# Glutathione S-transferase 3, mitochondrial: an antibody Fv, mutation by mutation

The target is glutathione S-transferase 3, mitochondrial: MPVLSKCITVPDGYGYVVLAGIGHVFLNTWLAMKVVNARKKYKIEYPTMYSADNQDFNCIQRAHQNTLENYPTYLFLLLVGGLQYPKIVAGTGAFYIVCRIIYAKGYYTGEPKNRIYGAATSHIAEIVLLGSVVSWAFHELQWVSE

The starting binder is an antibody Fv, with residues numbered sequentially along each chain: VH: EVQLQQSGPELVKPGASVKMSCKASGYTFTDYAIHWVKQKPGQGLEWIGYIAPQNGETKYNEKFKGKATLTSDKSSSTAYMELSSLTSEDSAVYYCARNPSLDYWGQGTLVTVSA VL: DIVMTQSPATLSVTPGDRVSLSCRASQSIDDSLHWYRQKSHESPRLLIKYGEDLASGIPSRFSGSGSGSDFTLSINSVEPEDVGVYYCQNSDDDSRTFGSGTKLEIK

Here is the predicted structure of the unmutated complex.
């Protein structure tokens, strides 16, 4: 028996979702460059991830690594959630990036607790993105009506 | 507020040992190395070494290897320095300080070695 | 060991003067240089870290410059509370040596 197939069509405004994703590419680059510069300044050689005695470096490294750890989740939520609510997801995705910048700048003070505001606000953005993905899945499965 | 509170002054005899403490508060103790610095009366500063409480890693100035022993206790957020085989050259104020840039200092512990 | 040479040994100034304190390393230490002030009967206090970075809570009249082997601490308008001994410290190697200090006095 032939397998039934569907086409996924991108909604109007999906380009804004893609632009939000491009924004995160620049965020990743900026965070990586901060680590490169910190390695030069603090004399932290590759492949050392965290210094035993230099917390200023560790904060910069942690800001980069934490954002990278969350990046696959963000991409999944952004690209799939955007199929359901492209403009809301693009806006929320951009807001998330701003929250990650605040998170990173908090870490760059050398005091880890200063990251908390950016972390908390980014989680709020993630919840909105997750809701959009769940909504798309329920509509695709026909568990809910239009 | 970050604070490093050191133990009180010590009067000890030559050949003995002394162990002093540095209690940290206002931050996560395991996130920062504790460095130790010696200052003889009316003189400059000498770096002794550090301990990283996260993993117990130590590093010493070559001049103080065999003289100073650095330890820490995560549960009490306290770093310790023991000085052995004391001589009059060890009479000084000893400071603890945080981070490689020594951004916060304790008040100092005066050690007087007297016969 | 990296030798840290500070000059002058003593500096007598009038409040409001602009002053510069010199610190020279016996070899390049890149930016691994820190400045401290020790007031009479007090612990040292960090002023400048990594050559030019102003420490938290330090007035903006303090500034640091230099890289490699020659470093300068500047105070653009000396205040009476700035009296004390100023030390530089290398953190580029395991000796982590301090300079001999510059005593700042008010005339």
């Amino acid at each position: 028996m032939p397998v039934l197939s569907k086409c996924i069509t991108v909604p109007d405004g999906y380009g804004y979702v893609v632009l939000a994703g491009i924004g995160h590419v620049f965020l990743n680059t900026w965070l990586a460059m901060k680590v490169v510069n910190a390695r030069k300044k603090y004399k932290i050689e590759y492949p050392t991830m965290y210094s035993a005695d230099n917390q200023d470096f560790n904060c910069i490294q942690r800001a980069h690594q934490n954002t990278l750890e969350n990046y696959p989740t963000y991409l999944f939520l952004l690209l799939v959630g955007g199929l359901q609510y492209p403009k809301i997801v693009a806006g929320t995705g951009a807001f998330y990036i701003v929250c990650r910048i605040i998170y990173a700048k908090g870490y760059y003070t050398g005091e880890p607790k200063n990251r908390i505001y950016g972390a908390a606000t980014s989680h709020i953005a993630e919840i909105v993105l997750l809701g959009s993905v769940v909504s798309w899945a329920f509509h695709e499965l026909q568990w809910v009506s239009e | 507020e970050v604070q490093l509170q050191q133990s009180g002054p010590e009067l000890v005899k030559p050949g003995a040992s002394v162990k002093m403490s540095c209690k940290a508060s206002g931050y996560t103790f395991t996130d920062y190395a504790i460095h130790w610095v010696k200052q003889k009366p009316g003189q400059g500063l000498e770096w002794i070494g550090y301990i990283a409480p996260q993993n117990g890693e130590t590093k010493y100035n070559e001049k103080f290897k065999g003289k100073a022993t650095l330890t820490s206790d995560k549960s009490s957020s306290t770093a310790y320095m023991e000085l052995s085989s004391l001589t009059s050259e060890d009479s000084a104020v000893y400071y603890c300080a945080r981070n490689p840039s020594l951004d916060y200092w304790g008040q100092g512990t005066l050690v007087t070695v007297s016969a | 060991d990296i030798v840290m040479t500070q000059s002058p040994a003593t500096l007598s100034v009038t409040p409001g003067d602009r002053v510069s304190l010199s610190c020279r390393a016996s070899q390049s230490i890149d930016d691994s240089l820190h400045w401290y002030r020790q007031k009479s009967h007090e612990s040292p206090r960090l002023l400048i870290k990594y050559g030019e970075d102003l420490a938290s809570g330090i007035p903006s009249r303090f500034s640091g410059s230099g890289s490699g082997s020659d470093f300068t601490l500047s105070i653009n308008s000396v205040e009476p509370e700035d009296v004390g001994v100023y030390y530089c410290q290398n953190s580029d190697d395991d000796s982590r040596t301090f300079g001999s200090g510059t005593k700042l006095e008010i005339k």

Every structure and every change in binding described here is computed, not measured in a lab.

## Heavy-chain A52G

The binding call for A52G against the target is a predicted loss, so the starting design remains the current lead. Heavy-chain A52 sits in CDR-H2, where it packs against the target's own A52. Glycine has no side chain to offer there, and the model finds no reliable placement for it. A likely reason is the loss of a small nonpolar contact.

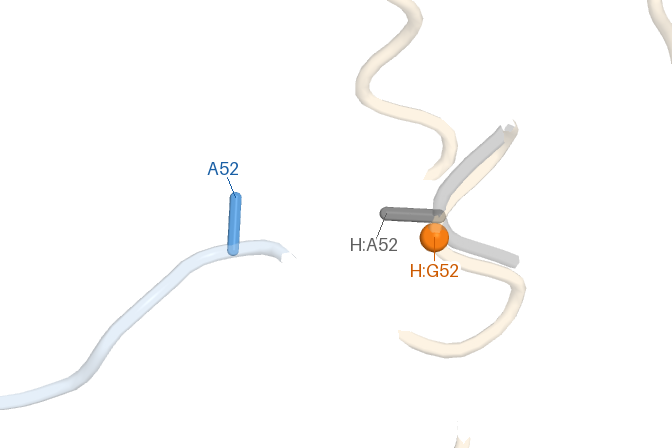
Heavy-chain A52G beside target A52, with the old side chain in gray, the new one in orange and the target in blue. These views use one predicted model apiece and draw its polar contacts as dashes; some don't hold up in repeat predictions, and the text doesn't count them.

## Light-chain Y50K

So here's the deal with the Y50K variant: it is predicted to bind the target far worse, and the lead stays put. Light-chain Y50, in CDR-L2, packs on target K41 and Y42 and hydrogen-bonds to N54. Lysine gives up the aromatic ring and brings a positive charge close to K41, which probably repels it. The variant's own pose is too uncertain to show what replaces the old contacts.

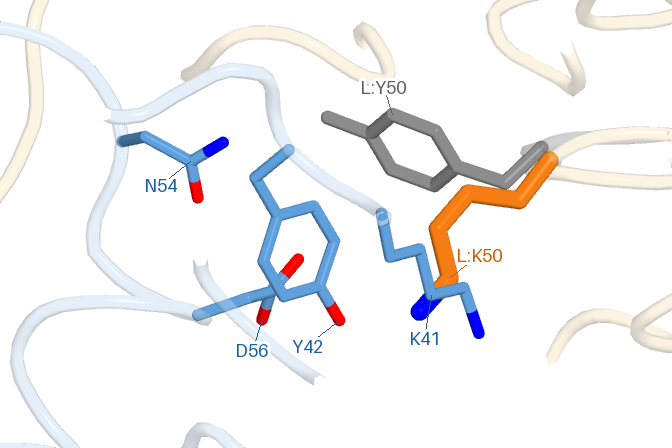
Light-chain Y50K laid onto the earlier design's pose, with target K41, Y42, N54 and D56.

## Light-chain D92F

Consider D92F, which is predicted to worsen binding; it is not carried forward. Light-chain D92 lies in CDR-L3 and forms a salt bridge with target K43. Phenylalanine is large, aromatic and uncharged, so it cannot replace that ionic contact. This is the likeliest explanation, though the model gives F92 no dependable position.

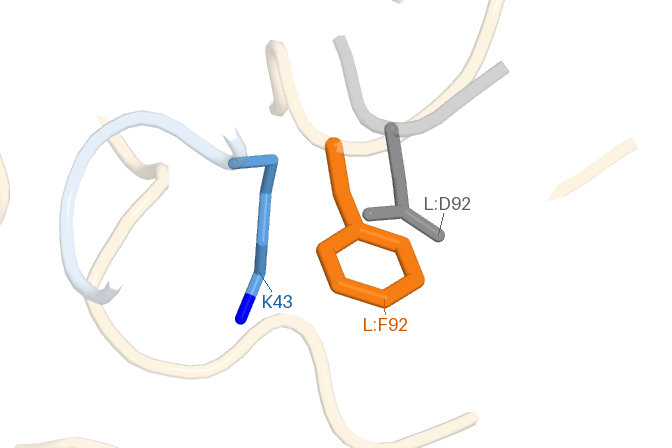
Light-chain D92F near target K43.

## Heavy-chain Y32F and H35Y with light-chain Y50P

Grafting Y32F, H35Y and Y50P onto the current lead is predicted to loosen its grip on the target by a wide margin, so all three are dropped. In CDR-H1, heavy-chain Y32 packs on target Q55, while H35 only grazes D53. Light-chain Y50 has the broader role already described, touching K41, Y42 and N54. Proline has neither tyrosine's ring nor its hydroxyl, which may hurt, but the three mutations arrive together and no share of the loss can be assigned. None of the new residues is placed with confidence.

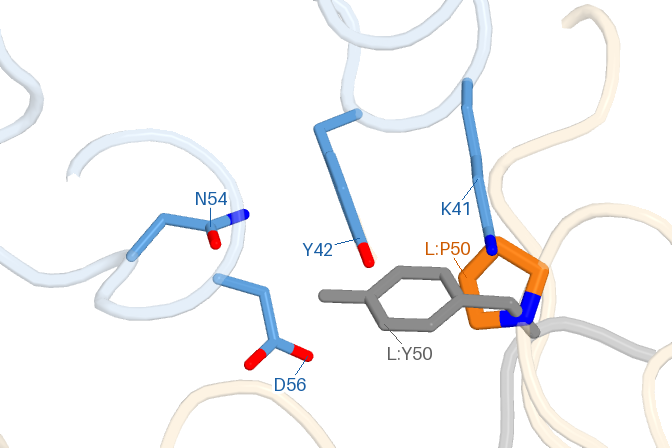
Light-chain Y50P near target K41, Y42, N54 and D56.

## Heavy-chain A52G with light-chain D30E and S32N

Following A52G, D30E and S32N, this binder is expected to bind the target more weakly, and the lead is unchanged. Heavy-chain A52G returns here with two CDR-L1 mutations. Light-chain D30 packs on target K43 and forms a salt bridge with it; S32 makes only slight contact with the same lysine. D30E keeps the negative charge and S32N stays polar, so A52G, already unfavorable alone, is a reasonable suspect. That remains a guess, since the new contacts cannot be read reliably.

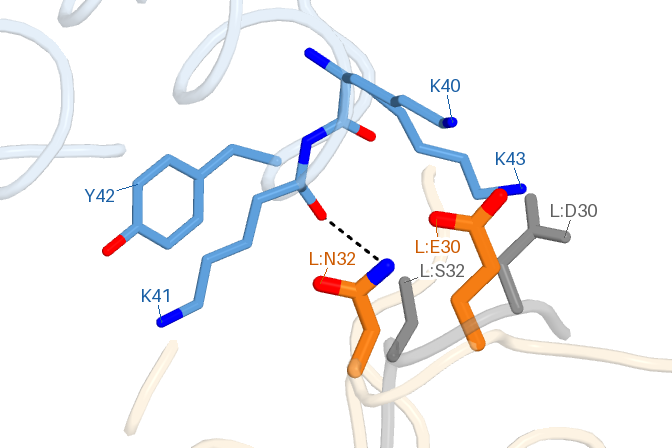
Light-chain D30E and S32N near target K40, K41, Y42 and K43.

## Heavy-chain Y50R with light-chain D30Y and Y50S

When Y50R, D30Y and Y50S are introduced into the current lead, predicted binding to the target declines, and none is kept. Heavy-chain Y50, in CDR-H2, packs on target D53. Light-chain D30 pairs with K43, and light-chain Y50 covers K41 and Y42 while bonding to N54. D30Y removes a negative charge facing a lysine, and Y50S removes an aromatic ring; either could contribute. Arginine near D53 might even have looked attractive on charge alone. With no trustworthy pose, the three effects cannot be separated.

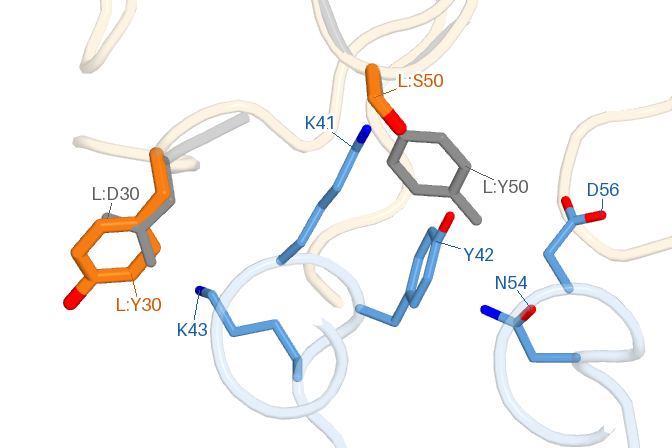
Light-chain Y50S and D30Y laid onto the earlier design's pose, with target K41, Y42, K43, N54 and D56.

## Heavy-chain P100Q with light-chain S32N and E52D

The binding call for P100Q, S32N and E52D against the target is a predicted gain, and this triple variant becomes the current lead. In CDR-H3, heavy-chain P100 packs on target D53 and N54. Q100 keeps that packing and adds a hydrogen bond between its backbone and that of D53, plausibly because glutamine lacks proline's backbone constraint. In the light chain, N32 lightly touches K41, Y42 and K43, while residue 52, in CDR-L2, has no steady target contact before or after. Elsewhere, heavy-chain D31 gains a backbone hydrogen bond to Q55, H35 packs on D53, and Y50 packs on target A52. The gain belongs to the set, not to any one mutation.

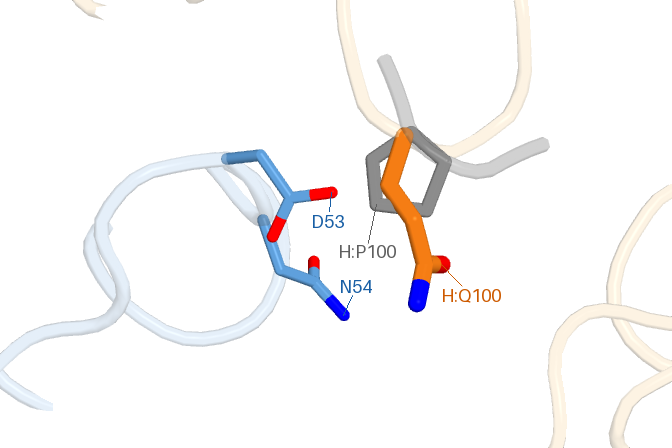
Heavy-chain P100Q near target D53 and N54.

## Light-chain D31G

So here's the deal with the D31G variant: it is predicted to bind the target better, and it becomes the new lead. Light-chain D31, in CDR-L1, has no steady target contact. G31 forms a backbone-to-backbone hydrogen bond with target K41, perhaps because the missing side chain allows a closer approach. Nearby, light-chain N32 now packs on Y42 and D52 forms a salt bridge with K41. Light-chain Y50 trades packing on K41 for packing on D56.

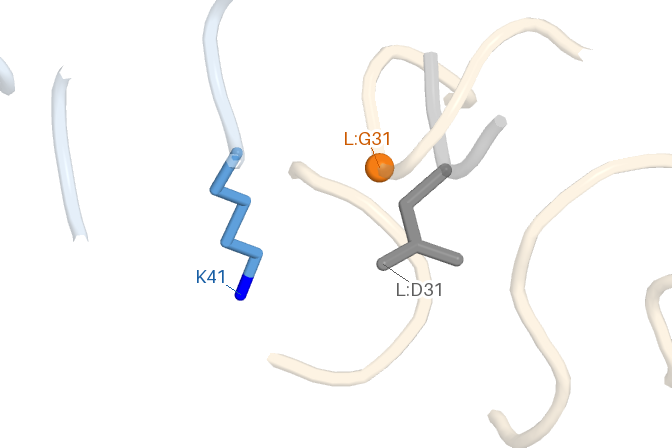
Light-chain D31G near target K41.

## Heavy-chain S101L

Consider S101L, which is predicted to worsen binding severely; the lead keeps its serine. Heavy-chain S101, in CDR-H3, barely reaches target D56, and L101 does no more. The damage appears around it: R98 loses its salt bridge with E111, N99 its hydrogen bond to D56, and light-chain G31 its backbone bond with K41. Light-chain N32 does gain a hydrogen bond to K41's backbone. The bulkier, greasy leucine may disturb its neighbors more than it affects its own contact.

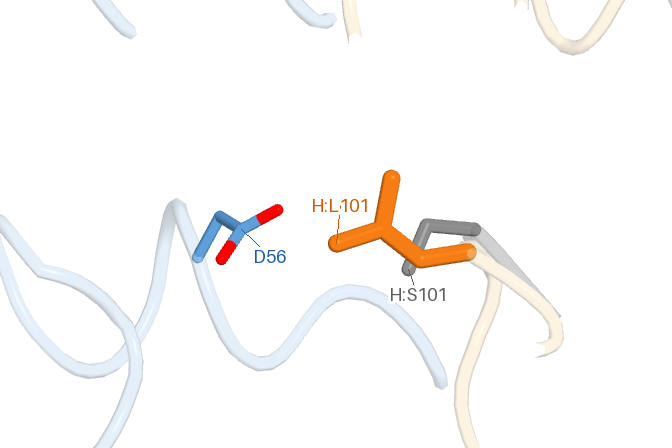
Heavy-chain S101L near target D56.

## Light-chain D30E

Grafting D30E onto the current lead is predicted to improve its grip on the target, and the mutation is carried forward. Light-chain D30 holds target K43 through a salt bridge; E30 instead packs along that lysine. Glutamate has the same charge on a slightly longer side chain, which may suit K43 well. Light-chain Y50 also gains packing on N54. The same mutation was part of an earlier losing set, so its company or the surrounding design appears to matter.

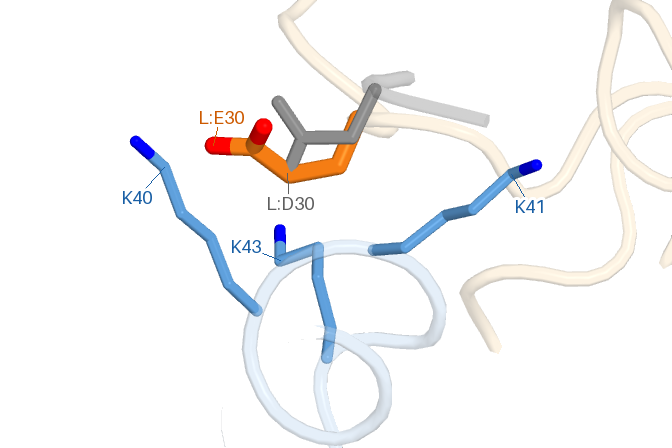
Light-chain D30E near target K40, K41 and K43.

## Heavy-chain N99Y

Following N99Y, this binder is expected to bind the target much more weakly, so N99 stays. Heavy-chain N99, in CDR-H3, hydrogen-bonds to the backbone of target Q55 and to D56. Y99 keeps both and adds more, packing across D53, N54, Q55 and D56 and bonding to N54 and to D56's backbone. Q100 also gains hydrogen bonds to D53 and N54, and H35 gains one to D53. Against that, D31 loses its backbone bond to Q55, Y32 its bond to G110's backbone, and Y50 its packing on target A52. Tyrosine's size may force that trade, but the contacts alone do not explain so large a loss.

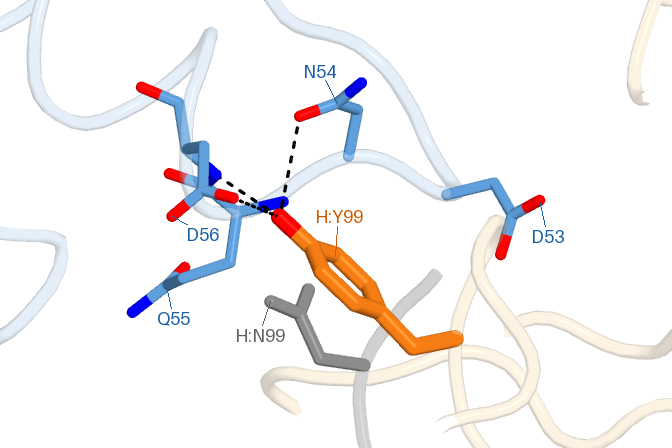
Heavy-chain N99Y near target D53, N54, Q55 and D56.

## Light-chain N32D

When N32D is introduced into the current lead, predicted binding to the target declines, and the asparagine is retained. Light-chain N32 packs on target Y42 and hydrogen-bonds to its backbone. D32 only brushes K41, Y42 and K43, despite a negative charge that might have been expected to attract the lysines. E30's packing on K43 and G31's backbone bond with K41 also disappear. Light-chain Y50 exchanges packing on N54 for packing on K41, and heavy-chain H35 gains a hydrogen bond to D53. Asparagine's neutral, polar side chain seems the better match here.

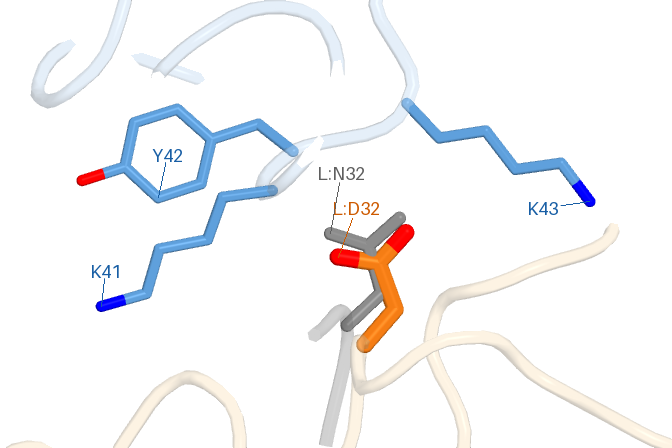
Light-chain N32D near target K41, Y42 and K43.

## Heavy-chain D31L

The binding call for D31L against the target is no predicted change, so the lead keeps D31. This CDR-H1 residue uses its backbone to hydrogen-bond to target Q55, and L31 does the same, which may be why the swap is tolerated. Leucine adds packing on P112, and light-chain E30 adds packing on K41, yet neither moves the prediction noticeably.

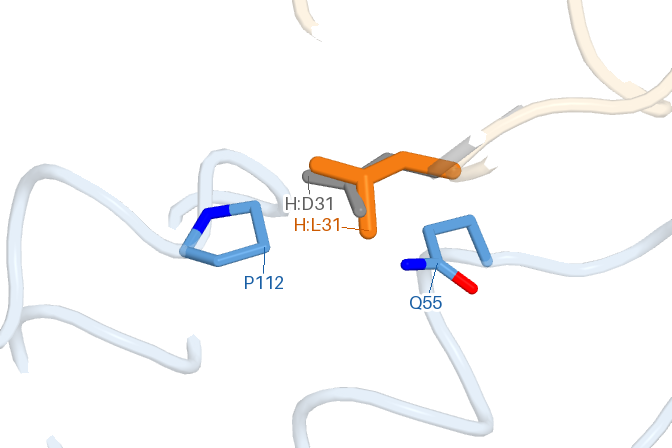
Heavy-chain D31L near target Q55 and P112.

## Heavy-chain S101G

So here's the deal with the S101G variant: it is predicted to bind the target worse, and it is left behind. Heavy-chain S101 has only a faint contact with target D56, and G101 has no steady one. Q100 meanwhile gains a hydrogen bond to D53. The contacts do not account for the loss; glycine's lack of a side chain may matter within the loop itself.

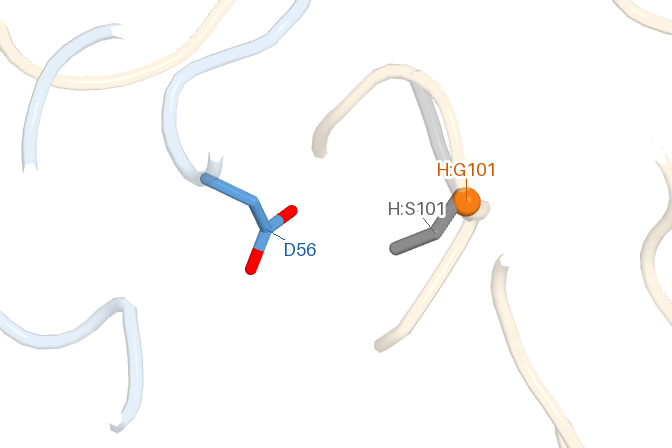
Heavy-chain S101G near target D56.

## Heavy-chain Y32V and Y50M with light-chain R96G

Consider Y32V, Y50M and R96G, which together are predicted to worsen binding greatly; none is adopted. Heavy-chain Y32 packs on target Q55 and hydrogen-bonds to G110's backbone and to E111. V32 packs on D53 and Q55 but cannot make those hydrogen bonds. Heavy-chain Y50 loses its packing on A52 and D53, and light-chain R96 its salt bridge with D53. Further losses reach D31, R98 and N99, while A33 and H35 gain hydrogen bonds. Removing two polar aromatics and a positive charge plausibly explains the drop, but not which removal matters most.

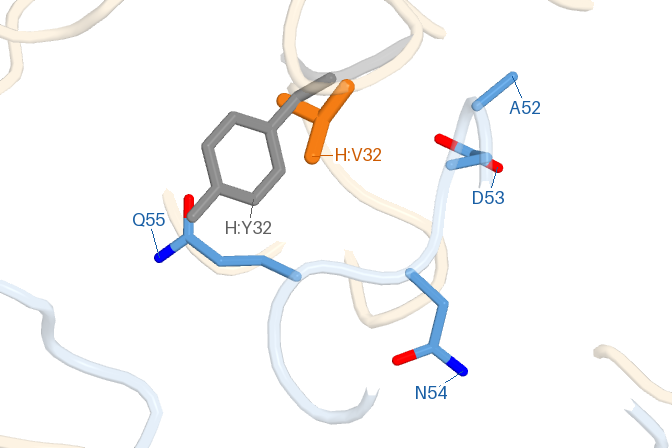
Heavy-chain Y32V near target A52, D53, N54 and Q55, with the old binder laid onto the new pose.

## The final design

The overall best is the lead established by light-chain D30E. It carries heavy-chain P100Q and light-chain D30E, D31G, S32N and E52D, and is predicted to bind far better than the starting design: VH: EVQLQQSGPELVKPGASVKMSCKASGYTFTDYAIHWVKQKPGQGLEWIGYIAPQNGETKYNEKFKGKATLTSDKSSSTAYMELSSLTSEDSAVYYCARNQSLDYWGQGTLVTVSA VL: DIVMTQSPATLSVTPGDRVSLSCRASQSIEGNLHWYRQKSHESPRLLIKYGDDLASGIPSRFSGSGSGSDFTLSINSVEPEDVGVYYCQNSDDDSRTFGSGTKLEIK

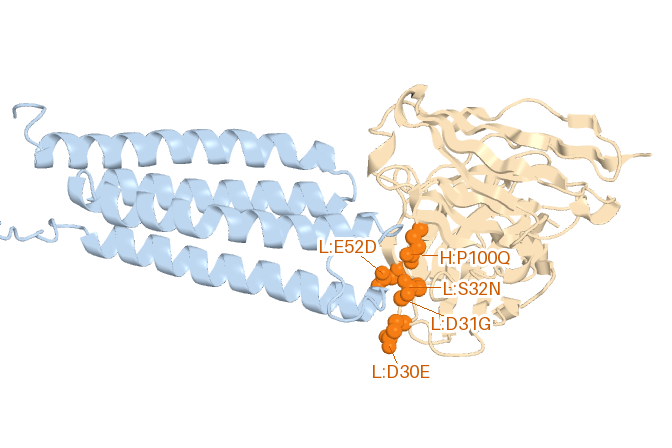
The whole final complex, with the target in pale blue, the binder in pale orange and the side chains that differ from the start as orange spheres.

## What this target wants from a binder

The predictions favor matching charge with opposite charge. Target K41 and K43 call for acidic light-chain residues: D52 and D53 face K41, while E30 and D92 face K43. Position 30 favors glutamate over aspartate in the final setting, and D92 should not become a bulky neutral residue. On the target's acidic side, light-chain R96 pairs with D53, K49 with D56, and heavy-chain R98 with E111. Of these three, only R96 was changed, and only in a group.

Light-chain Y50 is best kept as an aromatic that can also hydrogen-bond: lysine alone is strongly unfavorable, and proline and serine appear only in losing sets. Heavy-chain Y32 and Y50 look similar, with less certainty, because their replacements were always tested in combination.

In the loops, small differences count. Light-chain position 31 favors glycine, and position 32 favors asparagine over aspartate. Heavy-chain N99 is better left compact, since tyrosine adds contacts but loses predicted binding. S101 tolerates neither leucine nor glycine, and A52 is better not trimmed to glycine. Position 31 of the heavy chain is more forgiving, with its key bond coming from the backbone. Q100 is promising, though its benefit was never isolated from its partners'.

The main things to avoid are positive charge beside the lysines, lost tyrosines, and bulk in CDR-H3 that disturbs neighboring contacts. More contacts do not guarantee a better prediction.